# Mutating a nanobody against Streptoalloteichus EspC

The target was the excreted virulence factor EspC (type VII ESX diderm) from Streptoalloteichus.

Target sequence: MSGFEMSPEHLGRAIGDIDSAVARLEEAQRTLDGAKGDPSAFGVSDEGAALGGKWNTVVEARQREVAEEIAALRDLQVGLDDALREYEAAERENRAAADAVSGGAR

Starting nanobody, numbered sequentially along the chain: EVQLVESGGGLVQPGGSLRLSCAASGRTRYIQSMAWFRQAPGQEREFVAGIRWSDGSTLYADSVRGRFTNSRDNSKNTLYLQMNSLRAEDTAVYYCAASYSGVFDLLYNEVFYIYWGQGTLVTVSS

Structure prediction before any mutation:
């Protein structure tokens, strides 16, 4: 289909961009985990405890979303890494074939 | 895309030992952490032990520290849990879990894990 998707420079940058995105998401996970809190910070009343529980439920939902996003990015990265490895192997074979022709039939 | 299969559960007397195994298959290359959780009847699932895959660093729940040892075999993509000095309160279904993130301080948190096994039953009884 498209030759531009086979560029090793594009694949390498995409892999690096995914690494960077995952690192930012891991920072978000740490921040979210620290945001879960003592429900008593909303007071000792029934209303304060209920608010604290709702907050932690929202934080945990966000943590799941981040974990799923990391998983999706890593799945994509596996495919890109496989494509890059295939490209590099093909280039080594092409160079070896060209060297054999140059060395044998000059 | 990752499949986890636990094994090694069974019936054991108090003070006994068991070794659980969790074999990972599928797209395992980017697994960065794995953990054991357990759930006794009528209880919430609780963290037991987690391992960061890159360096083998392990975080333990207080209730098992000193009795359980987490370890890994990278060549087989397998997580092990050596359980010693077993007690009745260790009776539970033990689950293996995996994540593509390797944040050590989050190994305890079940929302961190995307892939889960079917569980293996450990019964500690006289």
């Amino acid at each position: 289909m498209s030759g531009f998707e086979m560029s090793p420079e594009h694949l390498g940058r995409a892999i690096g961009d995914i690494d960077s995105a995952v690192a930012r998401l891991e920072e978000a996970q740490r921040t979210l985990d620290g945001a879960k809190g003592d429900p008593s910070a909303f007071g000792v009343s029934d209303e304060g405890a209920a608010l604290g529980g709702k907050w932690n439920t929202v934080v945990e939902a966000r943590q799941r979303e981040v974990a799923e996003e990391i998983a999706a990015l890593r799945d994509l990265q596996v495919g890109l890494d496989d494509a890059l490895r295939e490209y590099e192997a093909a280039e080594r074979e092409n160079r070896a074939a060209a060297d054999a022709v140059s060395g044998g039939a000059r | 895309e990752v499949q986890l299969v636990e094994s090694g559960g069974g019936l054991v007397q108090p003070g006994g030992s068991l070794r659980l195994s969790c074999a990972a298959s599928g797209r395992t290359r980017y697994i960065q952490s794995m953990a054991w959780f357990r759930q006794a009847p009528g209880q919430e699932r609780e963290f037991v032990a987690g391992i960061r895959w890159s360096d083998g660093s392990t975080l333990y729940a207080d209730s098992v520290r000193g009795r359980f040892t987490n370890s890994r075999d990278n060549s087989k993509n397998t997580l092990y849990l050596q359980m010693n000095s077993l007690r009745a309160e260790d009776t539970a279904v033990y689950y293996c879990a995996a994540s593509y993130s390797g944040v050590f301080d989050l190994l305890y948190n079940e929302v961190f894990y995307i892939y889960w096994g079917q569980g293996t039953l450990v019964t500690v009884s006289s």

All structures and effects below were computed by comparing predicted interfaces, and none was measured.

## 1. R29S/F112Y

The binder's Arg29, in CDR1, formed salt bridges with the target's Asp81 and Asp82, while Phe112, in CDR3, only grazed target Gln29 and Ala67. R29S/F112Y appeared detrimental to predicted binding, so the starting design remained the running best.

Tyr112 gained a hydrogen bond to Gln29, but Ser29 made no lasting contact. Losing the charge pairing probably cost more than the new bond returned.

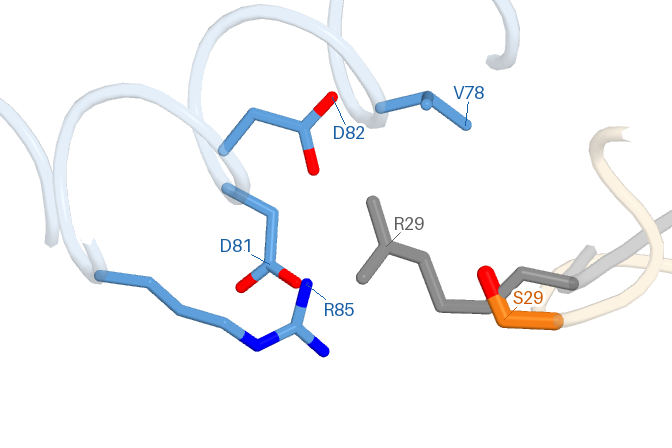
R29S beside target Asp81, Asp82 and Arg85, with the old side chain in gray, the new one in orange and target residues in blue. In every panel, a dashed line is a polar contact in that particular model; the description keeps to bonds found in a majority of the models.

## 2. R29Q/N109L

This variant replaced the salt-bridging Arg29 along with CDR3's Asn109, which hydrogen-bonded to the target's Asp33. For R29Q/N109L, the predicted affinity declined, and neither mutation was kept.

The nanobody adopted a different pose, with Gln29 disengaged and Leu109 against target Ala23 and Glu27. Removing polar anchors from both loops may have let it shift.

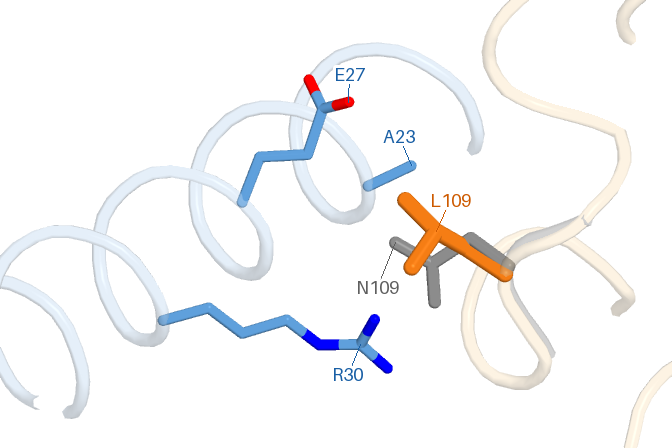
N109L near target Ala23, Glu27 and Arg30, with the old binder laid onto the new pose.

## 3. V111N

Val111, in CDR3, rested against the target's Gln63 and Arg64. In the model, V111N favored binding and became the running best.

Asn111 stayed against Arg64 and added a hydrogen bond to it. An amide likely suited this polar stretch of helix better than valine's hydrocarbon. Elsewhere, the binder's Ser101 gained a hydrogen bond to target Gln29, while some packing with Glu26 and Ala71 was lost.

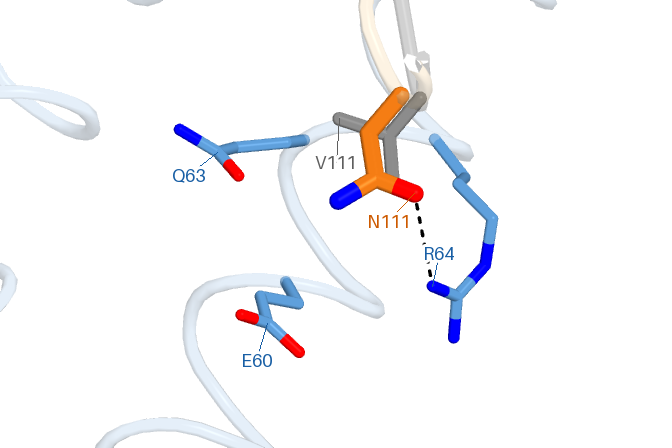
V111N beside target Glu60, Gln63 and Arg64.

## 4. Y30V/N111S

CDR1's Tyr30 lay against target Arg74, Gln77 and Val78, and Asn111 hydrogen-bonded to Arg64. Y30V/N111S appeared harmful to modelled binding and was dropped.

Val30 retained Arg74 and Val78 but not Gln77. Ser111 still touched Arg64, without the hydrogen bond, perhaps because it was too short. Either loss could have mattered, and a new bond from the binder's Tyr108 to target Lys36 did not compensate.

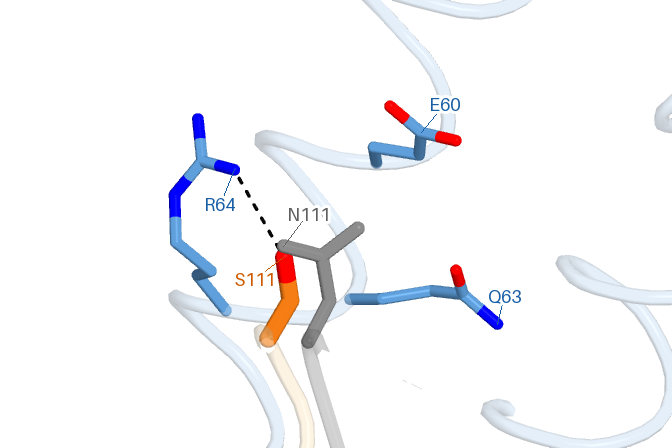
N111S beside target Glu60, Gln63 and Arg64.

## 5. L106F/I114S

Within CDR3, Leu106 contacted the target's Gln29 and Asp33, and Ile114 sat against Ala67 and Glu68. For the L106F/I114S variant, computed affinity fell, leaving the running best unchanged.

Phe106 traded Asp33 for target Arg30, which the binder's Val103 stopped touching. Ser114 hydrogen-bonded to the Ala67 backbone but gave up isoleucine's packing. Both replacements may have fitted the helices less snugly.

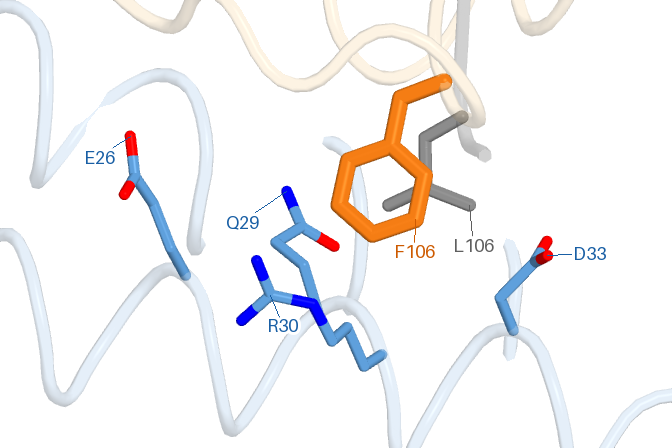
L106F among target Glu26, Gln29, Arg30 and Asp33.

## 6. L106W/I114W

Next, tryptophan replaced both Leu106, beside target Gln29 and Asp33, and Ile114, beside Ala67 and Glu68. The pair was predicted to disfavor binding and was not kept.

Trp106 held the old contacts, reached target Gln63 and hydrogen-bonded to the Gln29 backbone, while Trp114 touched only Ala71. The binder's Tyr115 also bonded to target Asp75. These gains make the decline hard to explain, though the large rings may have been awkward to accommodate.

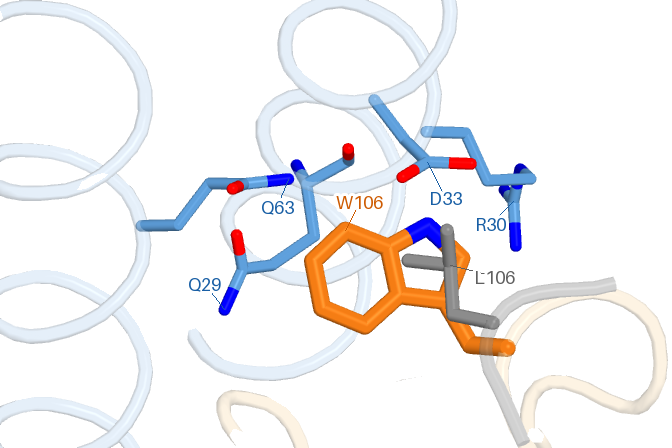
L106W among target Gln29, Arg30, Asp33 and Gln63.

## 7. Y100I

Tyr100, in CDR3, leaned on the target's Ala71 and Arg74. Y100I appeared severely detrimental to predicted binding and was discarded.

The model could no longer place the nanobody with confidence, so there were no new contacts to interpret. The position was evidently sensitive, and a wholly nonpolar side chain may have been a poor neighbor for Arg74.

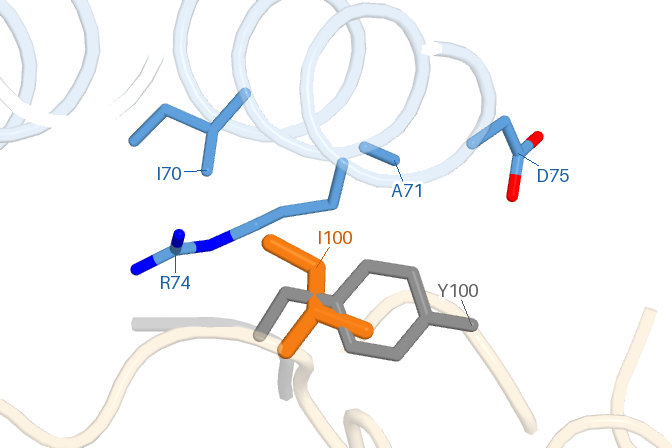
Y100I near target Ile70, Ala71, Arg74 and Asp75.

## 8. Y100T/F112V

Here Tyr100, against target Ala71 and Arg74, changed together with Phe112, which now rested on target Gln29. For Y100T/F112V, predicted affinity improved, making it the running best.

Thr100 preserved the packing and hydrogen-bonded to the Ala71 backbone, while Val112 still touched Gln29. Threonine branches like isoleucine but is smaller and carries a hydroxyl, which plausibly suited this site. F112V may also have contributed, and the binder's Ser101 and Gly102 lost hydrogen bonds to target Gln29 and Glu26, respectively.

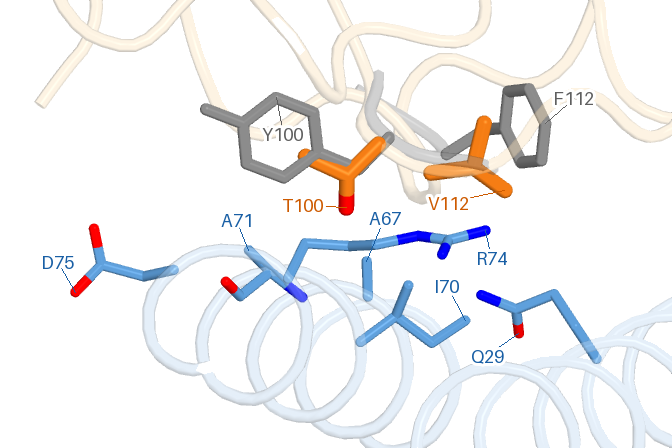
Y100T and F112V with target Gln29, Ala67, Ile70, Ala71 and Arg74.

## 9. L106R

The binder's Leu106 now touched target Gln29, Arg30 and Asp33. In the prediction, L106R strongly disfavored binding, and leucine stayed.

Arg106 touched the same residues but formed no salt bridge with Asp33, and the binder's Val103 lost contact with Arg30. An unpaired positive charge beside Arg30 may have been costly, although the contacts alone did not explain so large a drop.

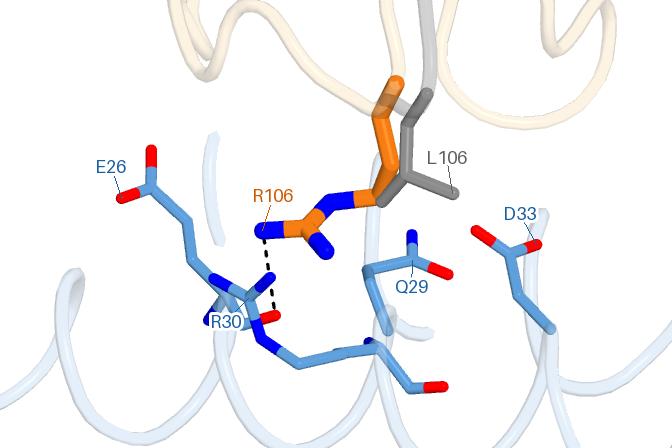
L106R among target Glu26, Gln29, Arg30 and Asp33.

## 10. Y30V/R52S

Tyr30 still contacted target Arg74, Gln77 and Val78, whereas CDR2's Arg52 had no stable contact with the target. Y30V/R52S appeared beneficial to computed binding, and both mutations joined the running best.

Val30 again kept Arg74 and Val78, Ser52 stayed out of contact, and the binder's Arg29 now also touched Val78. The smaller residue may have let CDR1 settle closer, or R52S may have acted indirectly. In hindsight, N111S became the likelier cause of variant 4's decline, though the backgrounds differed.

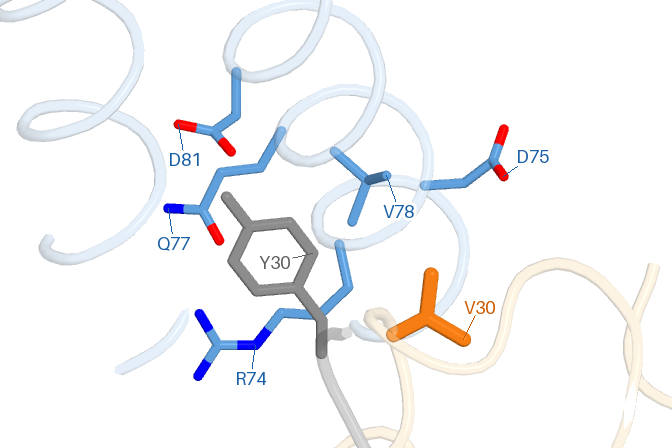
Y30V with target Arg74, Gln77, Val78 and Asp81.

## 11. R27K/L106V

CDR1's Arg27 formed salt bridges with target Asp75 and Asp82, hydrogen-bonded to the Asp75 backbone and touched Val78. Leu106 contacted target Gln29 and Asp33. For R27K/L106V, predicted affinity held steady, and the running best was retained.

Lys27 reproduced everything except the Asp82 bridge, and Val106 kept only Asp33, while hydrogen bonds shuffled elsewhere in CDR3. Preserving positive charge at 27 and aliphatic character at 106 probably made the swaps tolerable.

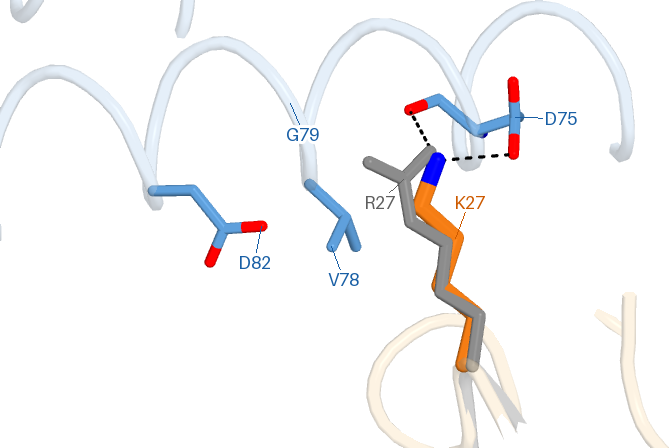
R27K beside target Asp75, Val78 and Asp82.

## 12. R29L/I114F

The binder's Arg29 paired with target Asp81 and Asp82 and touched Val78, while Ile114 covered Ala67, Glu68 and Ala71. R29L/I114F was modelled to disfavor binding and was set aside.

Leu29 kept only Val78, and Phe114 lost Ala67. As in variants 1 and 2, the decline accompanied loss of Arg29's salt bridges, suggesting that their benefit outweighed any repulsion from the target's nearby Arg85.

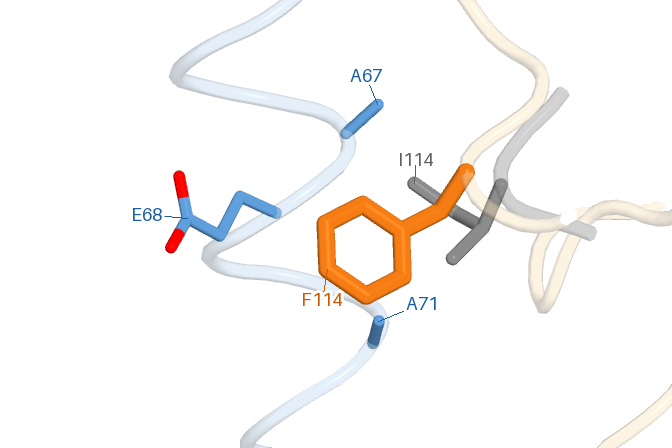
I114F against target Ala67, Glu68 and Ala71.

## 13. T100I/Y108L

Thr100 hydrogen-bonded to the backbone of target Ala71 and, through its own backbone, to Arg74. Tyr108, also in CDR3, hydrogen-bonded to and lay against target Asp33. T100I/Y108L appeared highly detrimental to predicted binding and was not carried forward.

Ile100 touched target Ile70 and Ala71 without hydrogen bonding, and Leu108 disengaged. Losing the hydroxyls likely loosened both sites. Variant 7 suggested that isoleucine at 100 could do much of this damage alone.

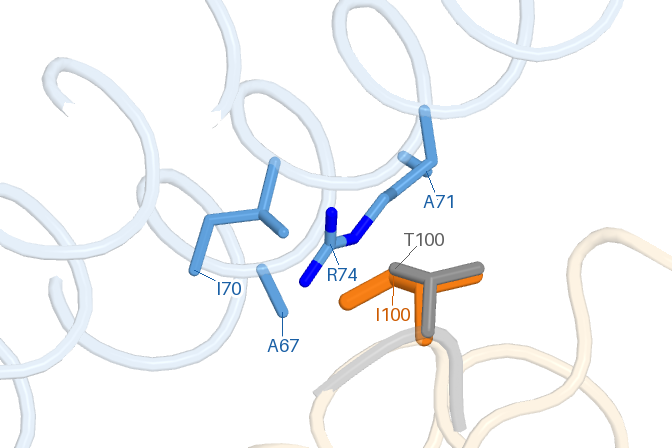
T100I near target Ala67, Ile70, Ala71 and Arg74.

## 14. V30R/N111T

The binder's Val30 sat against target Arg74 and Val78, while Asn111 touched Glu60 and hydrogen-bonded to Arg64. For V30R/N111T, modelled affinity declined, and the running best stood.

Arg30 on the binder left valine's contacts for a salt bridge with target Asp75, and its neighbor Arg27 lost packing with Asp75 and Val78. Thr111 hydrogen-bonded to Gln63 instead of Arg64. The new interactions apparently did not repay those they displaced.

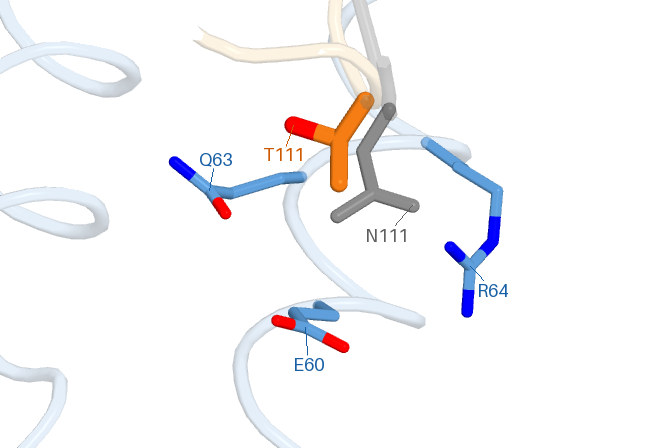
N111T beside target Glu60, Gln63 and Arg64.

## 15. I114V

The binder's Ile114 rested on target Ala67, Glu68 and Ala71. I114V had a neutral influence on predicted binding, so isoleucine was retained.

Val114 touched the same residues. A compact, branched side chain seemed sufficient for this alanine-rich patch, with isoleucine's extra carbon adding little.

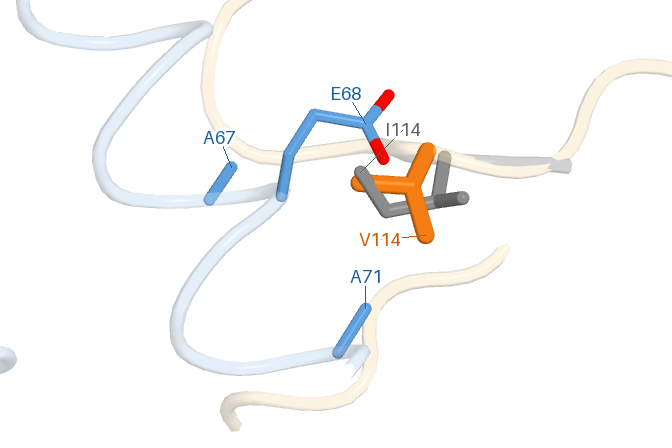
I114V against target Ala67, Glu68 and Ala71.

## 16. N109H

The binder's Asn109 now hydrogen-bonded to both Asp33 and Gln63 on the target. N109H appeared detrimental to computed binding and was dropped.

His109 kept the Asp33 bond but lost Gln63, and the binder's Val103, Leu106 and Tyr108 all lost some packing. The ring probably disturbed the loop's fit, despite a new salt bridge from the binder's Asp105 to target Arg30.

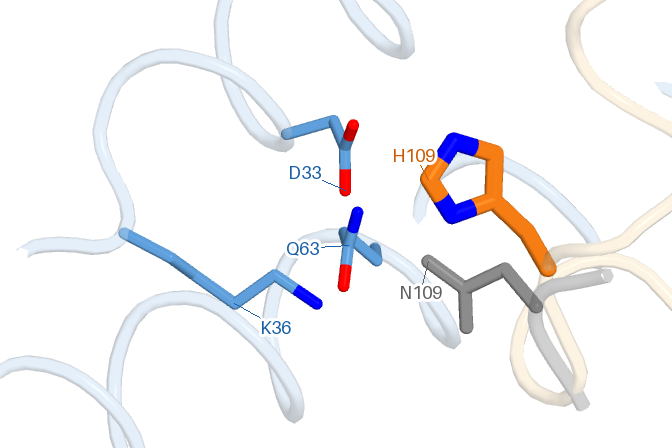
N109H near target Asp33, Lys36 and Gln63.

## 17. Y108D/I114R

The binder's Tyr108 hydrogen-bonded to target Asp33, and Ile114 covered Ala67, Glu68 and Ala71. For Y108D/I114R, expected affinity went down, and neither mutation was adopted.

Asp108 had no persistent contact, as might be expected of a short acid facing another acid. Arg114 gained a salt bridge with Glu68 but lost Ala67, a trade that apparently could not offset the loss at 108.

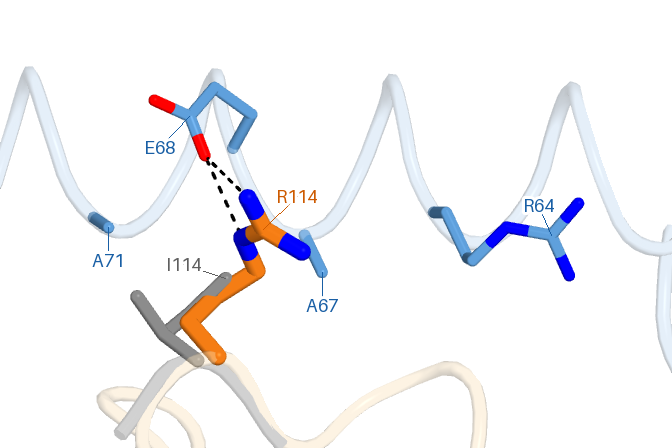
I114R near target Arg64, Ala67, Glu68 and Ala71.

## 18. T100Y/N111R

The binder's Thr100 hydrogen-bonded to target Ala71 and Arg74, and Asn111 to Arg64. In the model, T100Y/N111R heavily disfavored binding and was discarded.

The restored Tyr100 touched Ile70, Ala71 and Arg74 without threonine's hydrogen bonds. Arg111 formed a salt bridge with target Glu60 but left Arg64, possibly repelled by its charge. Both mutations removed bonds seen in earlier gains, so both may have contributed.

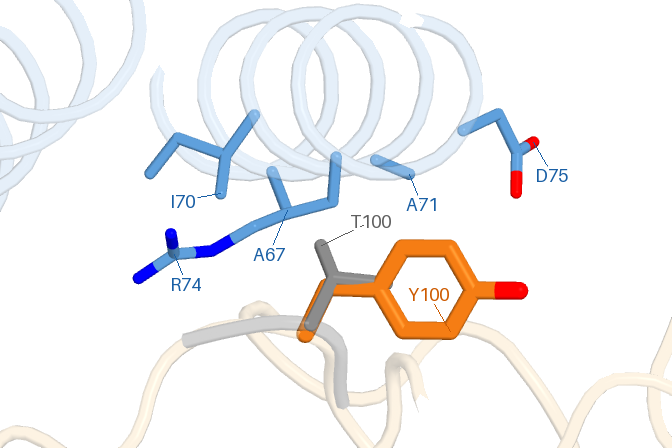
T100Y near target Ile70, Ala71, Arg74 and Asp75.

## 19. R29Y/Y108W

The binder's Arg29 paired with target Asp81 and Asp82, and Tyr108 hydrogen-bonded to Asp33. R29Y/Y108W appeared very damaging to predicted binding and was not kept.

Tyr29 touched only target Val78, and Trp108 lay against Asp33 without a hydrogen bond. The binder's Arg27 and Val30 also lost packing. Aromatic bulk seemingly could not replace the polar interactions in either loop.

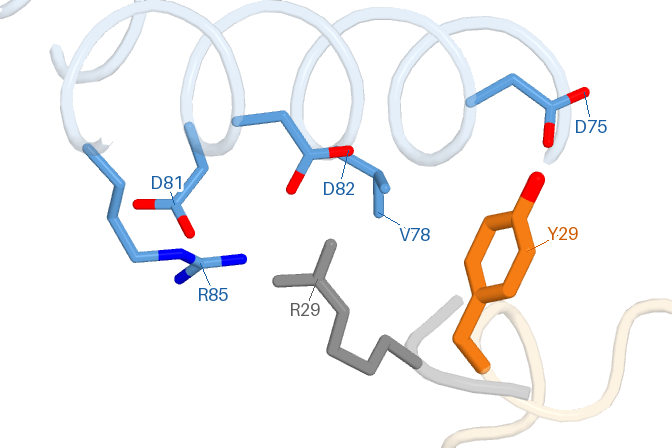
R29Y beside target Val78, Asp81, Asp82 and Arg85.

## The overall best design

The best design came from variant 10 and carried Y30V/R52S/Y100T/V111N/F112V. It was predicted to bind far better than the starting nanobody, with a confidently modelled interface.

Final sequence: EVQLVESGGGLVQPGGSLRLSCAASGRTRVIQSMAWFRQAPGQEREFVAGISWSDGSTLYADSVRGRFTNSRDNSKNTLYLQMNSLRAEDTAVYYCAASTSGVFDLLYNENVYIYWGQGTLVTVSS

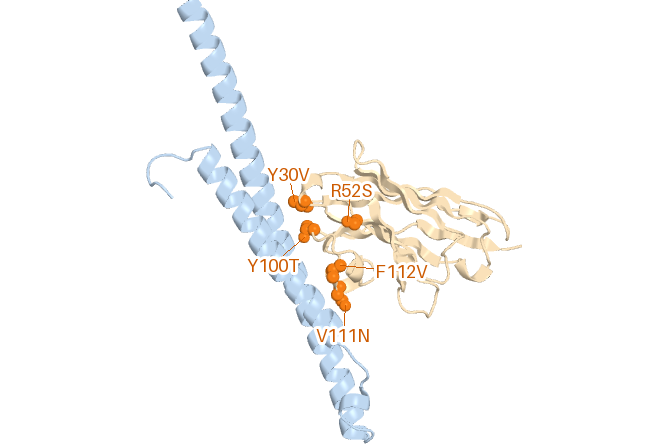
The final complex, with the target in pale blue, the binder in pale orange and side chains that differ from the start as orange spheres.

## What the predictions favor against EspC

In CDR1, the predictions favored positive charge facing the target's Asp75, Asp81 and Asp82. Arginine or lysine served at binder position 27, whereas every variant that replaced Arg29 fared worse, though always alongside another mutation. A compact valine at 30 fitted against target Arg74 and Val78.

In CDR3, they favored well-placed hydrogen bonds: binder Thr100 to the target's Ala71 backbone, Tyr108 to Asp33, Asn109 to Asp33 and Gln63, and Asn111 to Arg64. The binder's Ser101 and Val103 also engaged the target around Glu26 but were never varied. Modest aliphatic side chains suited the packing sites, with leucine or valine at 106, valine at 112, and isoleucine or valine at 114.

The clearest substitutions to avoid, each tested alone, were isoleucine at 100, arginine at 106 and histidine at 109. Variants with large aromatics at 106 or 114 also fared worse, as did those with arginine at 30, 111 or 114, despite their new salt bridges. Overall, the predictions favored side chains that added a polar bond while preserving the surrounding fit.